# Fitting a nanobody to a DUF3060 protein

How does a binder grip a surface made largely of polar side chains? This site on a DUF3060 domain-containing protein from Tahibacter sp. offers threonine-rich strands, few hydrophobic groups and an intermingling of positive and negative charges. A binder has to displace water from these groups and give them suitable partners in return.

Target sequence: MPARAGTLTDPATGATCTDRQDVLITRDDFRLVLDGVCGKVTIRASKGSLNVDEVTSIQVVGSGVTVLNQKVGTLTVEGSNNMLNMTEVGEAIVAGDNNTLLGDAYGRVHFRGKNNTVNSSNKPETVDEGSGNRVM

Starting nanobody (VHH): QVQLQESGGGLVQAGGSLRLSCAASGSIYRLLVMDWDRQAPGKQRELVATIASFGITYYADSVKGRFTISRDNAKNTVYLQMNSLKPEDTAVYYCNANVLLPDGYQADYWGQGTQVTVSS

Structure prediction before any mutation:
């Protein structure tokens, strides 16, 4: 497996992604603002907040997480009770439960979990394989 | 099990063009992110281009305006159109895919690489 320039693992707030560095967050109760344009962001931790402007993808594995984001291609939410305050999202796949996704534009939303809400300014293409989910 | 197969590499004169393909096969629910990386002799592997769902793309500065990444979701295939090739583009090109599997797990897969050689 060839290596790329290093992943930012549990960085300090204010760290800068360069050339779409990937980010891994593993410590609960994080509070991070990241600068620059990041690659694949993986949040395995719970009970924290992330502010990041543009990223290739965000995967939320943890629960009780708040994300503020301006632009992402693919958003996946596996955990529960997360608040995703987004702006532009290409595709969102929501496998967890009780998540709230806000934003201006979602290209596609795919629900696999339960009781999730998407409140977007547009009308996204929606596939619902779960239950109790709403697009408002 | 997912496999990535690159093709389209070869020897080309400076100023020429090549089109690389990366075909993904196996049990795939959805391709989430596809990357092309390259590694030149004696150098670290570097990201060349990325395409995410909904067509969002990124290019390294060294290839902007010359390379174009695209995807065909029906064929689970990603392409890298390389125009105006330069000797410094000589490298092994690798594709990487972040894949959503039918059982709900996400995993990264890498191809074996394809050689691109640009002669002056």
């Amino acid at each position: 497996m060839p290596a790329r320039a290093g992943t930012l693992t549990d960085p300090a707030t204010g760290a800068t992604c360069t050339d779409r560095q990937d980010v891994l967050i593993t410590r609960d109760d994080f509070r991070l603002v990241l600068d620059g344009v990041c690659g694949k962001v993986t949040i395995r931790a719970s009970k924290g907040s992330l502010n990041v402007d543009e990223v290739t993808s965000i995967q939320v594995v943890g629960s009780g997480v708040t994300v503020l984001n301006q632009k992402v291609g693919t958003l996946t939410v596996e955990g529960s009770n997360n608040m995703l305050n987004m702006t532009e999202v290409g595709e969102a796949i929501v496998a967890g439960d009780n998540n709230t996704l806000l934003g201006d534009a979602y290209g596609r939303v795919h629900f696999r979990g339960k009781n999730n809400t998407v409140n977007s300014s547009n009308k996204p293409e929606t596939v619902d394989e779960g239950s109790g989910n709403r697009v408002m | 099990q997912v496999q990535l197969q690159e093709s389209g590499g070869g020897l080309v004169q400076a100023g020429g063009s090549l089109r690389l393909s990366c075909a993904a096969s196996g049990s795939i629910y959805r391709l989430l992110v596809m990357d092309w990386d390259r590694q030149a002799p004696g150098k670290q592997r570097e990201l060349v281009a990325t395409i995410a769902s909904f067509g969002i793309t990124y290019y390294a500065d060294s290839v902007k305006g010359r390379f174009t990444i695209s995807r065909d979701n029906a064929k689970n295939t990603v392409y890298l159109q390389m125009n105006s090739l330069k000797p410094e583009d000589t490298a092994v090109y690798y594709c990487n895919a972040n894949v959503l599997l039918p059982d709900g797990y996400q995993a990264d897969y890498w191809g074996q690489g394809t050689q691109v050689t640009v002669s002056s």

All structures and binding effects here are computed rather than measured, and may be mistaken. Each mutant is made from, and compared with, the incumbent, the best design so far. Numbering runs sequentially along each chain, without an antibody scheme, and residues belong to the binder unless marked as the target's.

## 1. L32P/F54I

What does L32P/F54I do to binding?

Result: It is predicted to impair binding, so the starting design remains the incumbent.

L32 in CDR1 rests against target T74, and F54 in CDR2 covers target G90 and G107. The mutant has no reliable pose. Proline may distort its loop, and isoleucine may cover the glycines less well than a flat ring.

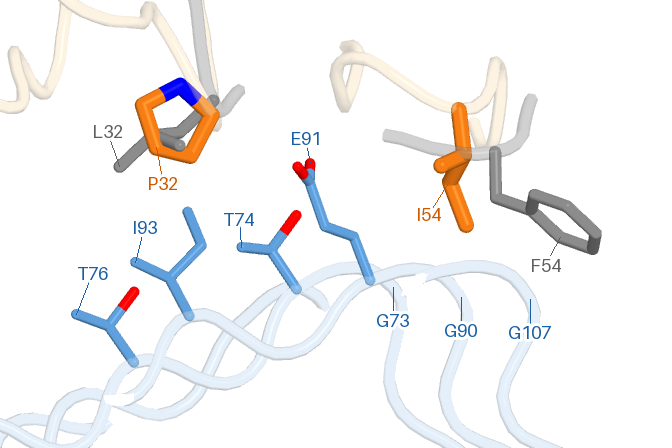
L32P/F54I beside target T74, G90 and G107, with old side chains gray, new ones orange and target residues blue. In every panel, a dashed line is a polar contact in that particular model; the text goes by what most predictions agree on, which may be fewer bonds.

## 2. A52S/Y58R

Is A52S/Y58R good or bad for binding?

Result: Bad, by prediction, and both edits are dropped.

In CDR2, A52 touches target G73 and Y58 lies against target R20. The mutant cannot be placed with confidence, but swapping an aromatic neighbour of that arginine for another positive charge plausibly causes repulsion.

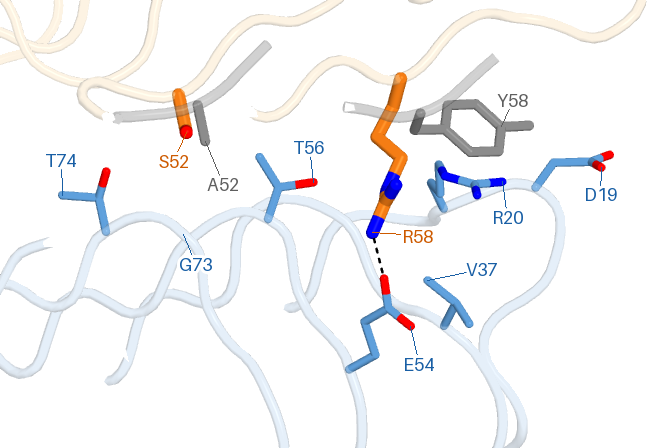
A52S/Y58R near target R20, T56 and G73.

## 3. R30S/Q106E

Does R30S/Q106E favor or disfavor complex formation?

Result: Formation is computed to be disfavored, and the incumbent stands.

R30 forms a salt bridge with target E91 and a hydrogen bond with target H110. Q106 in CDR3 hydrogen-bonds to target T76 and E78. No dependable pose emerges. Serine cannot keep the salt bridge, though this mutant alone cannot assign the blame.

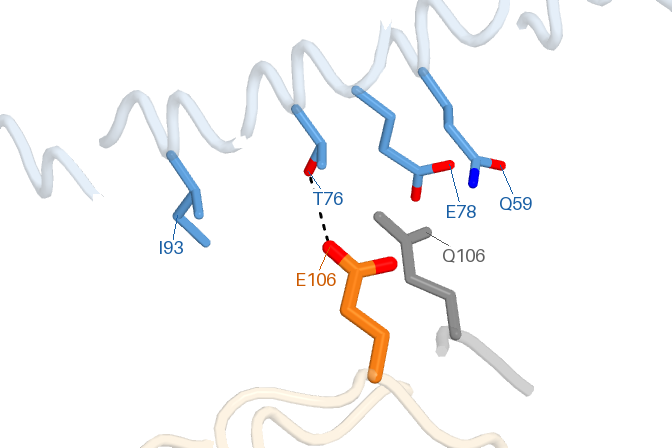
Q106E among target Q59, T76 and E78.

## 4. L101I/Q106E

How does L101I/Q106E affect binding?

Result: It enhances predicted binding, and the mutant becomes the incumbent.

E106 hydrogen-bonds to target Q59 and T76, despite the nearby negative charge of target E78. L101 has no steady contact, whereas I101 makes a backbone hydrogen bond to target R112, as G104 now does. D35 loses its salt bridge to target K40. Since Q106E is acceptable here, R30S looks the likelier liability in mutant 3.

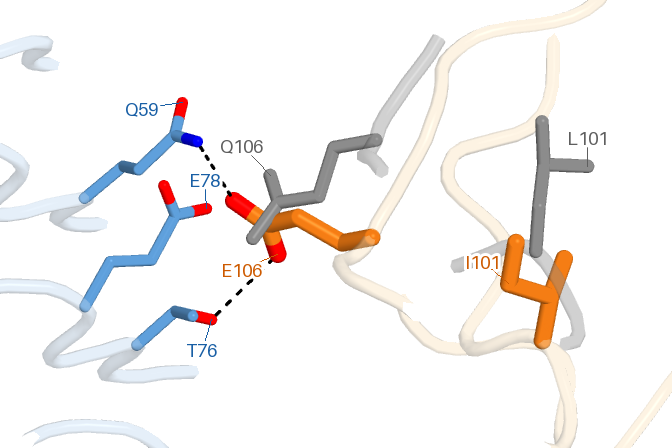
L101I/Q106E with target Q59, T76 and E78.

## 5. D35G/S53G/E106R

Good or bad for binding: D35G/S53G/E106R?

Result: Very bad, the prediction says, and nothing is kept.

The edits remove side chains that pair D35 with target R4, S53 with target E91, and E106 with target Q59 and T76. The mutant finds no convincing pose, perhaps because polar links disappear from every CDR while the glycines loosen the backbone.

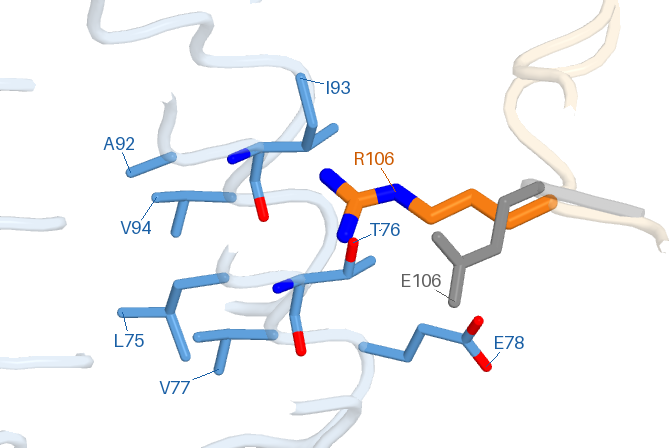
E106R laid onto the earlier design's pose, near target T76, E78 and I93.

## 6. R30N/L32I/F54N/D108E

Is complex formation favored or disfavored by R30N/L32I/F54N/D108E?

Result: Disfavored in the model, so the incumbent stays.

N30 touches target I93 but gives up the salt bridge to target E91. N54 leaves the target's G90, G107 and R108 for a hydrogen bond to the backbone of target G73. I32 still meets target T74 and E108 still pairs with target K40, making the asparagines the more probable cause.

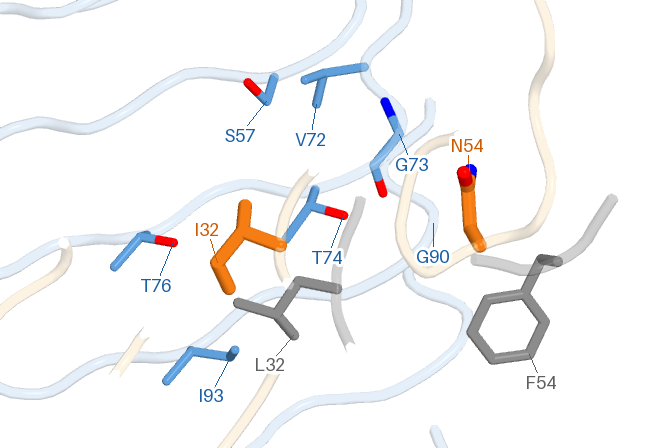
L32I/F54N beside target G73, T74 and G90.

## 7. Y29S/V33T/P102I

What happens to binding with Y29S/V33T/P102I?

Result: Binding is predicted to strengthen, and all three edits carry forward.

Y29 lies against target H110, which S29 only grazes. Position 33 remains marginal, and I102 loses the backbone hydrogen bond that P102 makes to target R112. Framework R45 gains a hydrogen bond to the backbone of target P2, but the contacts do not clearly explain the improvement.

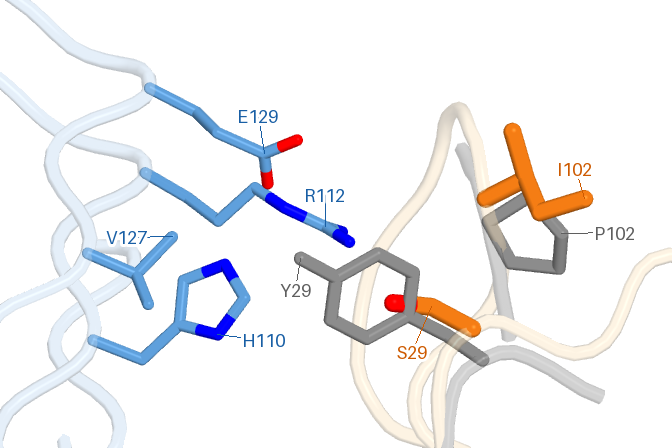
Y29S/P102I near target H110, R112 and E129.

## 8. I56Y/N98S

Is I56Y/N98S good for binding, or bad?

Result: Good, as computed, giving a new incumbent.

Neither old side chain has a steady partner. Y56 in CDR2 settles against target T56, K71 and G73, and hydrogen-bonds to the target's R20, E54 and V55 backbone. S98 in CDR3 hydrogen-bonds to target K40. Hydroxyls both donate and accept hydrogen bonds, which may suit this mixed surface, though either edit could supply the gain.

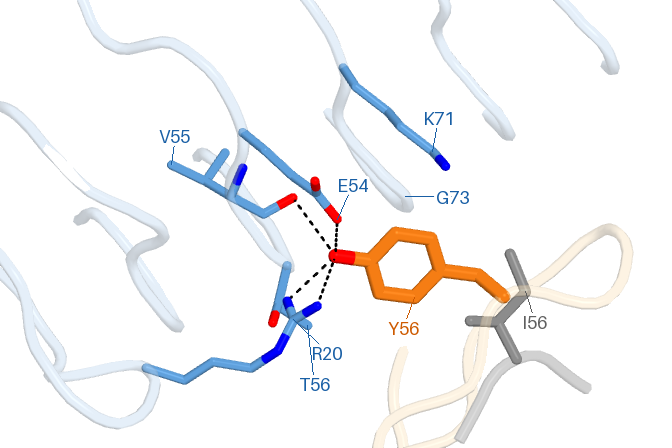
I56Y among target R20, E54, V55 and K71.

## 9. D35S/F54M

Does D35S/F54M favor the complex or disfavor it?

Result: The complex is predicted to be favored, and both edits are kept.

S35 holds target R4 through a hydrogen bond in place of a salt bridge. M54 keeps the ring's contacts with target G90, G107 and R108 and adds target E91, perhaps because a flexible chain follows the surface better. Y56 trades its bonds to target R20 and E54 for one to target E88.

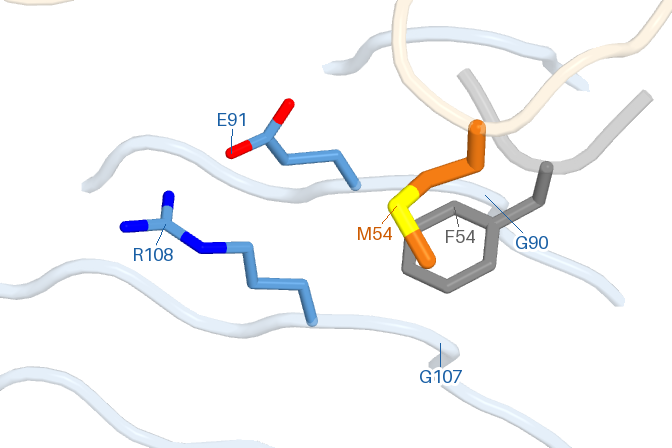
F54M with target G90, E91, G107 and R108.

## 10. R30S/T50K/Y56F

What does R30S/T50K/Y56F do to binding?

Result: It severely impairs modelled binding, and the edits are discarded.

S30 loses the salt bridge to target E91, and F56 lacks the hydroxyl that bonds to target E88. K50 meets target T56 more fully than threonine does, but brings a positive charge near target R4. Each change could contribute.

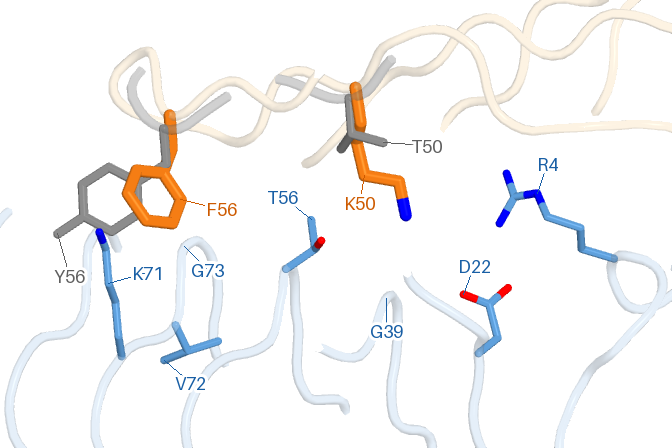
T50K/Y56F near target R4, T56, K71 and G73.

## 11. L32S/Y59W

Good or bad for binding: L32S/Y59W?

Result: Predicted to be very bad, leaving the incumbent in place.

L32 sits against target T74 and I93, while Y59 has no steady contact. The mutant's placement is uncertain. Serine may uncover a scarce nonpolar patch, although the bulky tryptophan could also disturb CDR2.

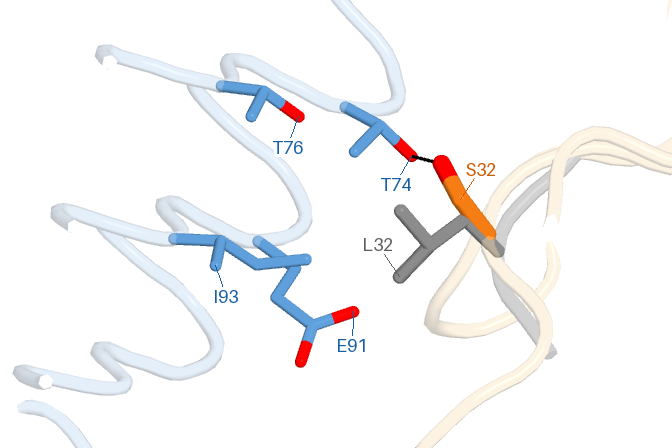
L32S beside target T74, T76 and I93.

## 12. S29R/R30K/A52D/Y58W

Is complex formation favored or disfavored by S29R/R30K/A52D/Y58W?

Result: Favored, by computation, and this mutant takes over.

R29 exchanges serine's hydrogen bond to target R112 for a salt bridge to target E129, which may outweigh repulsion between the arginines. K30 preserves the pairing with target E91, and W58 keeps an aromatic face against target R20. D52 only skims target G73 and T74. Y56 loses its contacts with target K71, G73 and E88, so these seem dispensable here.

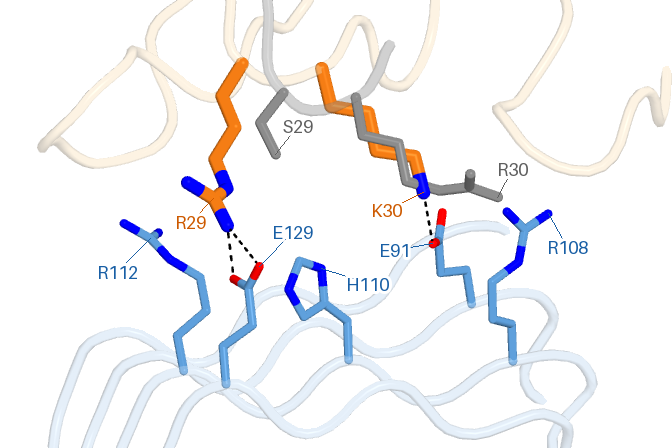
S29R/R30K with target E91, R108, R112 and E129.

## 13. S53T/Y109F

How does binding respond to S53T/Y109F?

Result: Binding is expected to improve, and both edits join the incumbent.

T53 retains serine's hydrogen bond to target E91. F109 loses tyrosine's faint contact with target M1, and L32 eases away from target I93. These contacts leave the gain unexplained.

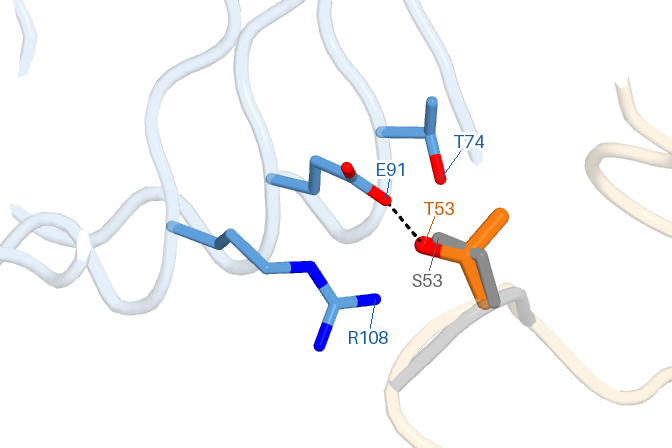
S53T near target T74, E91 and R108.

## 14. L32F/S35N/G104R/E106G

Is L32F/S35N/G104R/E106G good or bad for binding?

Result: Very bad in the prediction, so the incumbent holds.

E106 by now forms a salt bridge to target K40 and a hydrogen bond to target T76, and glycine removes that side chain. G104 bonds through the backbone to target R112, which could repel an arginine. L32, lightly touching target T76 and I93, and S35, bonded to target R4, both grow larger. Without a trustworthy pose, the cause stays open.

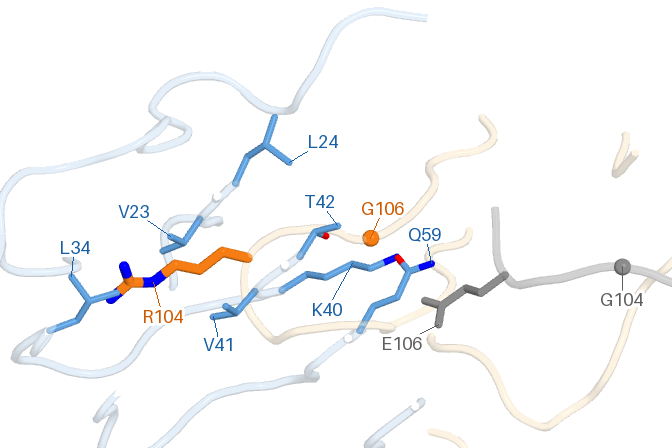
G104R/E106G laid onto the earlier design's pose, with target K40, T42 and Q59.

## 15. L32S/T33F/M54W/G104S

Does L32S/T33F/M54W/G104S favor or disfavor association?

Result: Association is predicted to be strongly disfavored, and no edit survives.

L32 and T33 only brush the target's strands, M54 fits against target G90, E91, G107 and R108, and G104 bonds to target R112. The mutant has no well-defined pose. Large rings at 33 and 54 may crowd the interface, and L32S again accompanies a large loss.

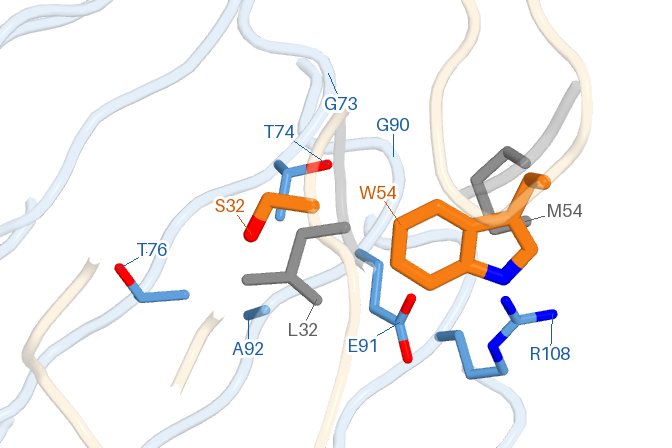
L32S/M54W laid onto the earlier design's pose, near target T74, G90 and E91.

## 16. M54F/Y105G

What does M54F/Y105G do to binding?

Result: It greatly weakens predicted binding, and the incumbent is retained.

F54 keeps the contacts with target G90, G107 and R108 but loses target E91. Y105 lies across target E78 and A95, whereas G105 scarcely reaches that glutamate. Because earlier incumbents tolerate F54, losing the tyrosine and loosening CDR3 may be the larger cost, though neither edit is tested alone.

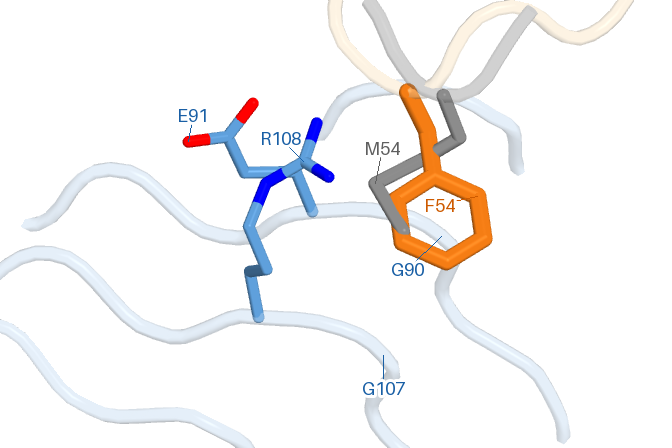
M54F beside target G90, E91, G107 and R108.

## What this target wants

The best design is mutant 13, predicted to bind far better than the start, with a confidently modelled interface. It carries Y29R/R30K/V33T/D35S/A52D/S53T/F54M/I56Y/Y58W/N98S/L101I/P102I/Q106E/Y109F.

Final sequence: QVQLQESGGGLVQAGGSLRLSCAASGSIRKLLTMSWDRQAPGKQRELVATIDTMGYTWYADSVKGRFTISRDNAKNTVYLQMNSLKPEDTAVYYCNASVLIIDGYEADFWGQGTQVTVSS

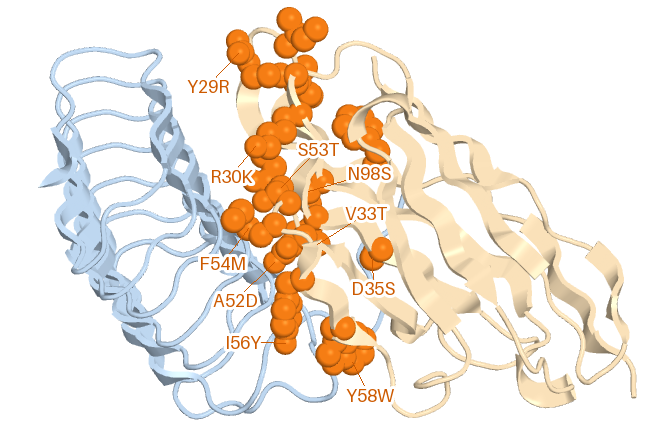
The final complex, with the target pale blue, the binder pale orange and side chains that differ from the start as orange spheres.

Every mutant combines edits, so preferences at single positions are inferences. The predictions favor matching charge locally: arginine or lysine at 30 for target E91, arginine at 29 for target E129, acids at 106 and 108 for target K40, and D37 for target R4. Small hydroxyl side chains at 35, 53 and 98 support these pairs by bonding to the target's R4, E91 and K40, respectively.

For surface contact, they favor methionine at 54 over the target's glycines, an aromatic at 58 against target R20, and tyrosine at 105 across target E78 and A95. L100 and the G104 backbone hold target R112, while framework W110 meets the target's N-terminus.

They disfavor designs that remove the positive charge at 30, add one at 50 or 58 near target arginines, put glycine at 105, or put glycine or arginine at 106. They also favor leaving L32 and G104 alone, since every mutant that replaces either fares worse.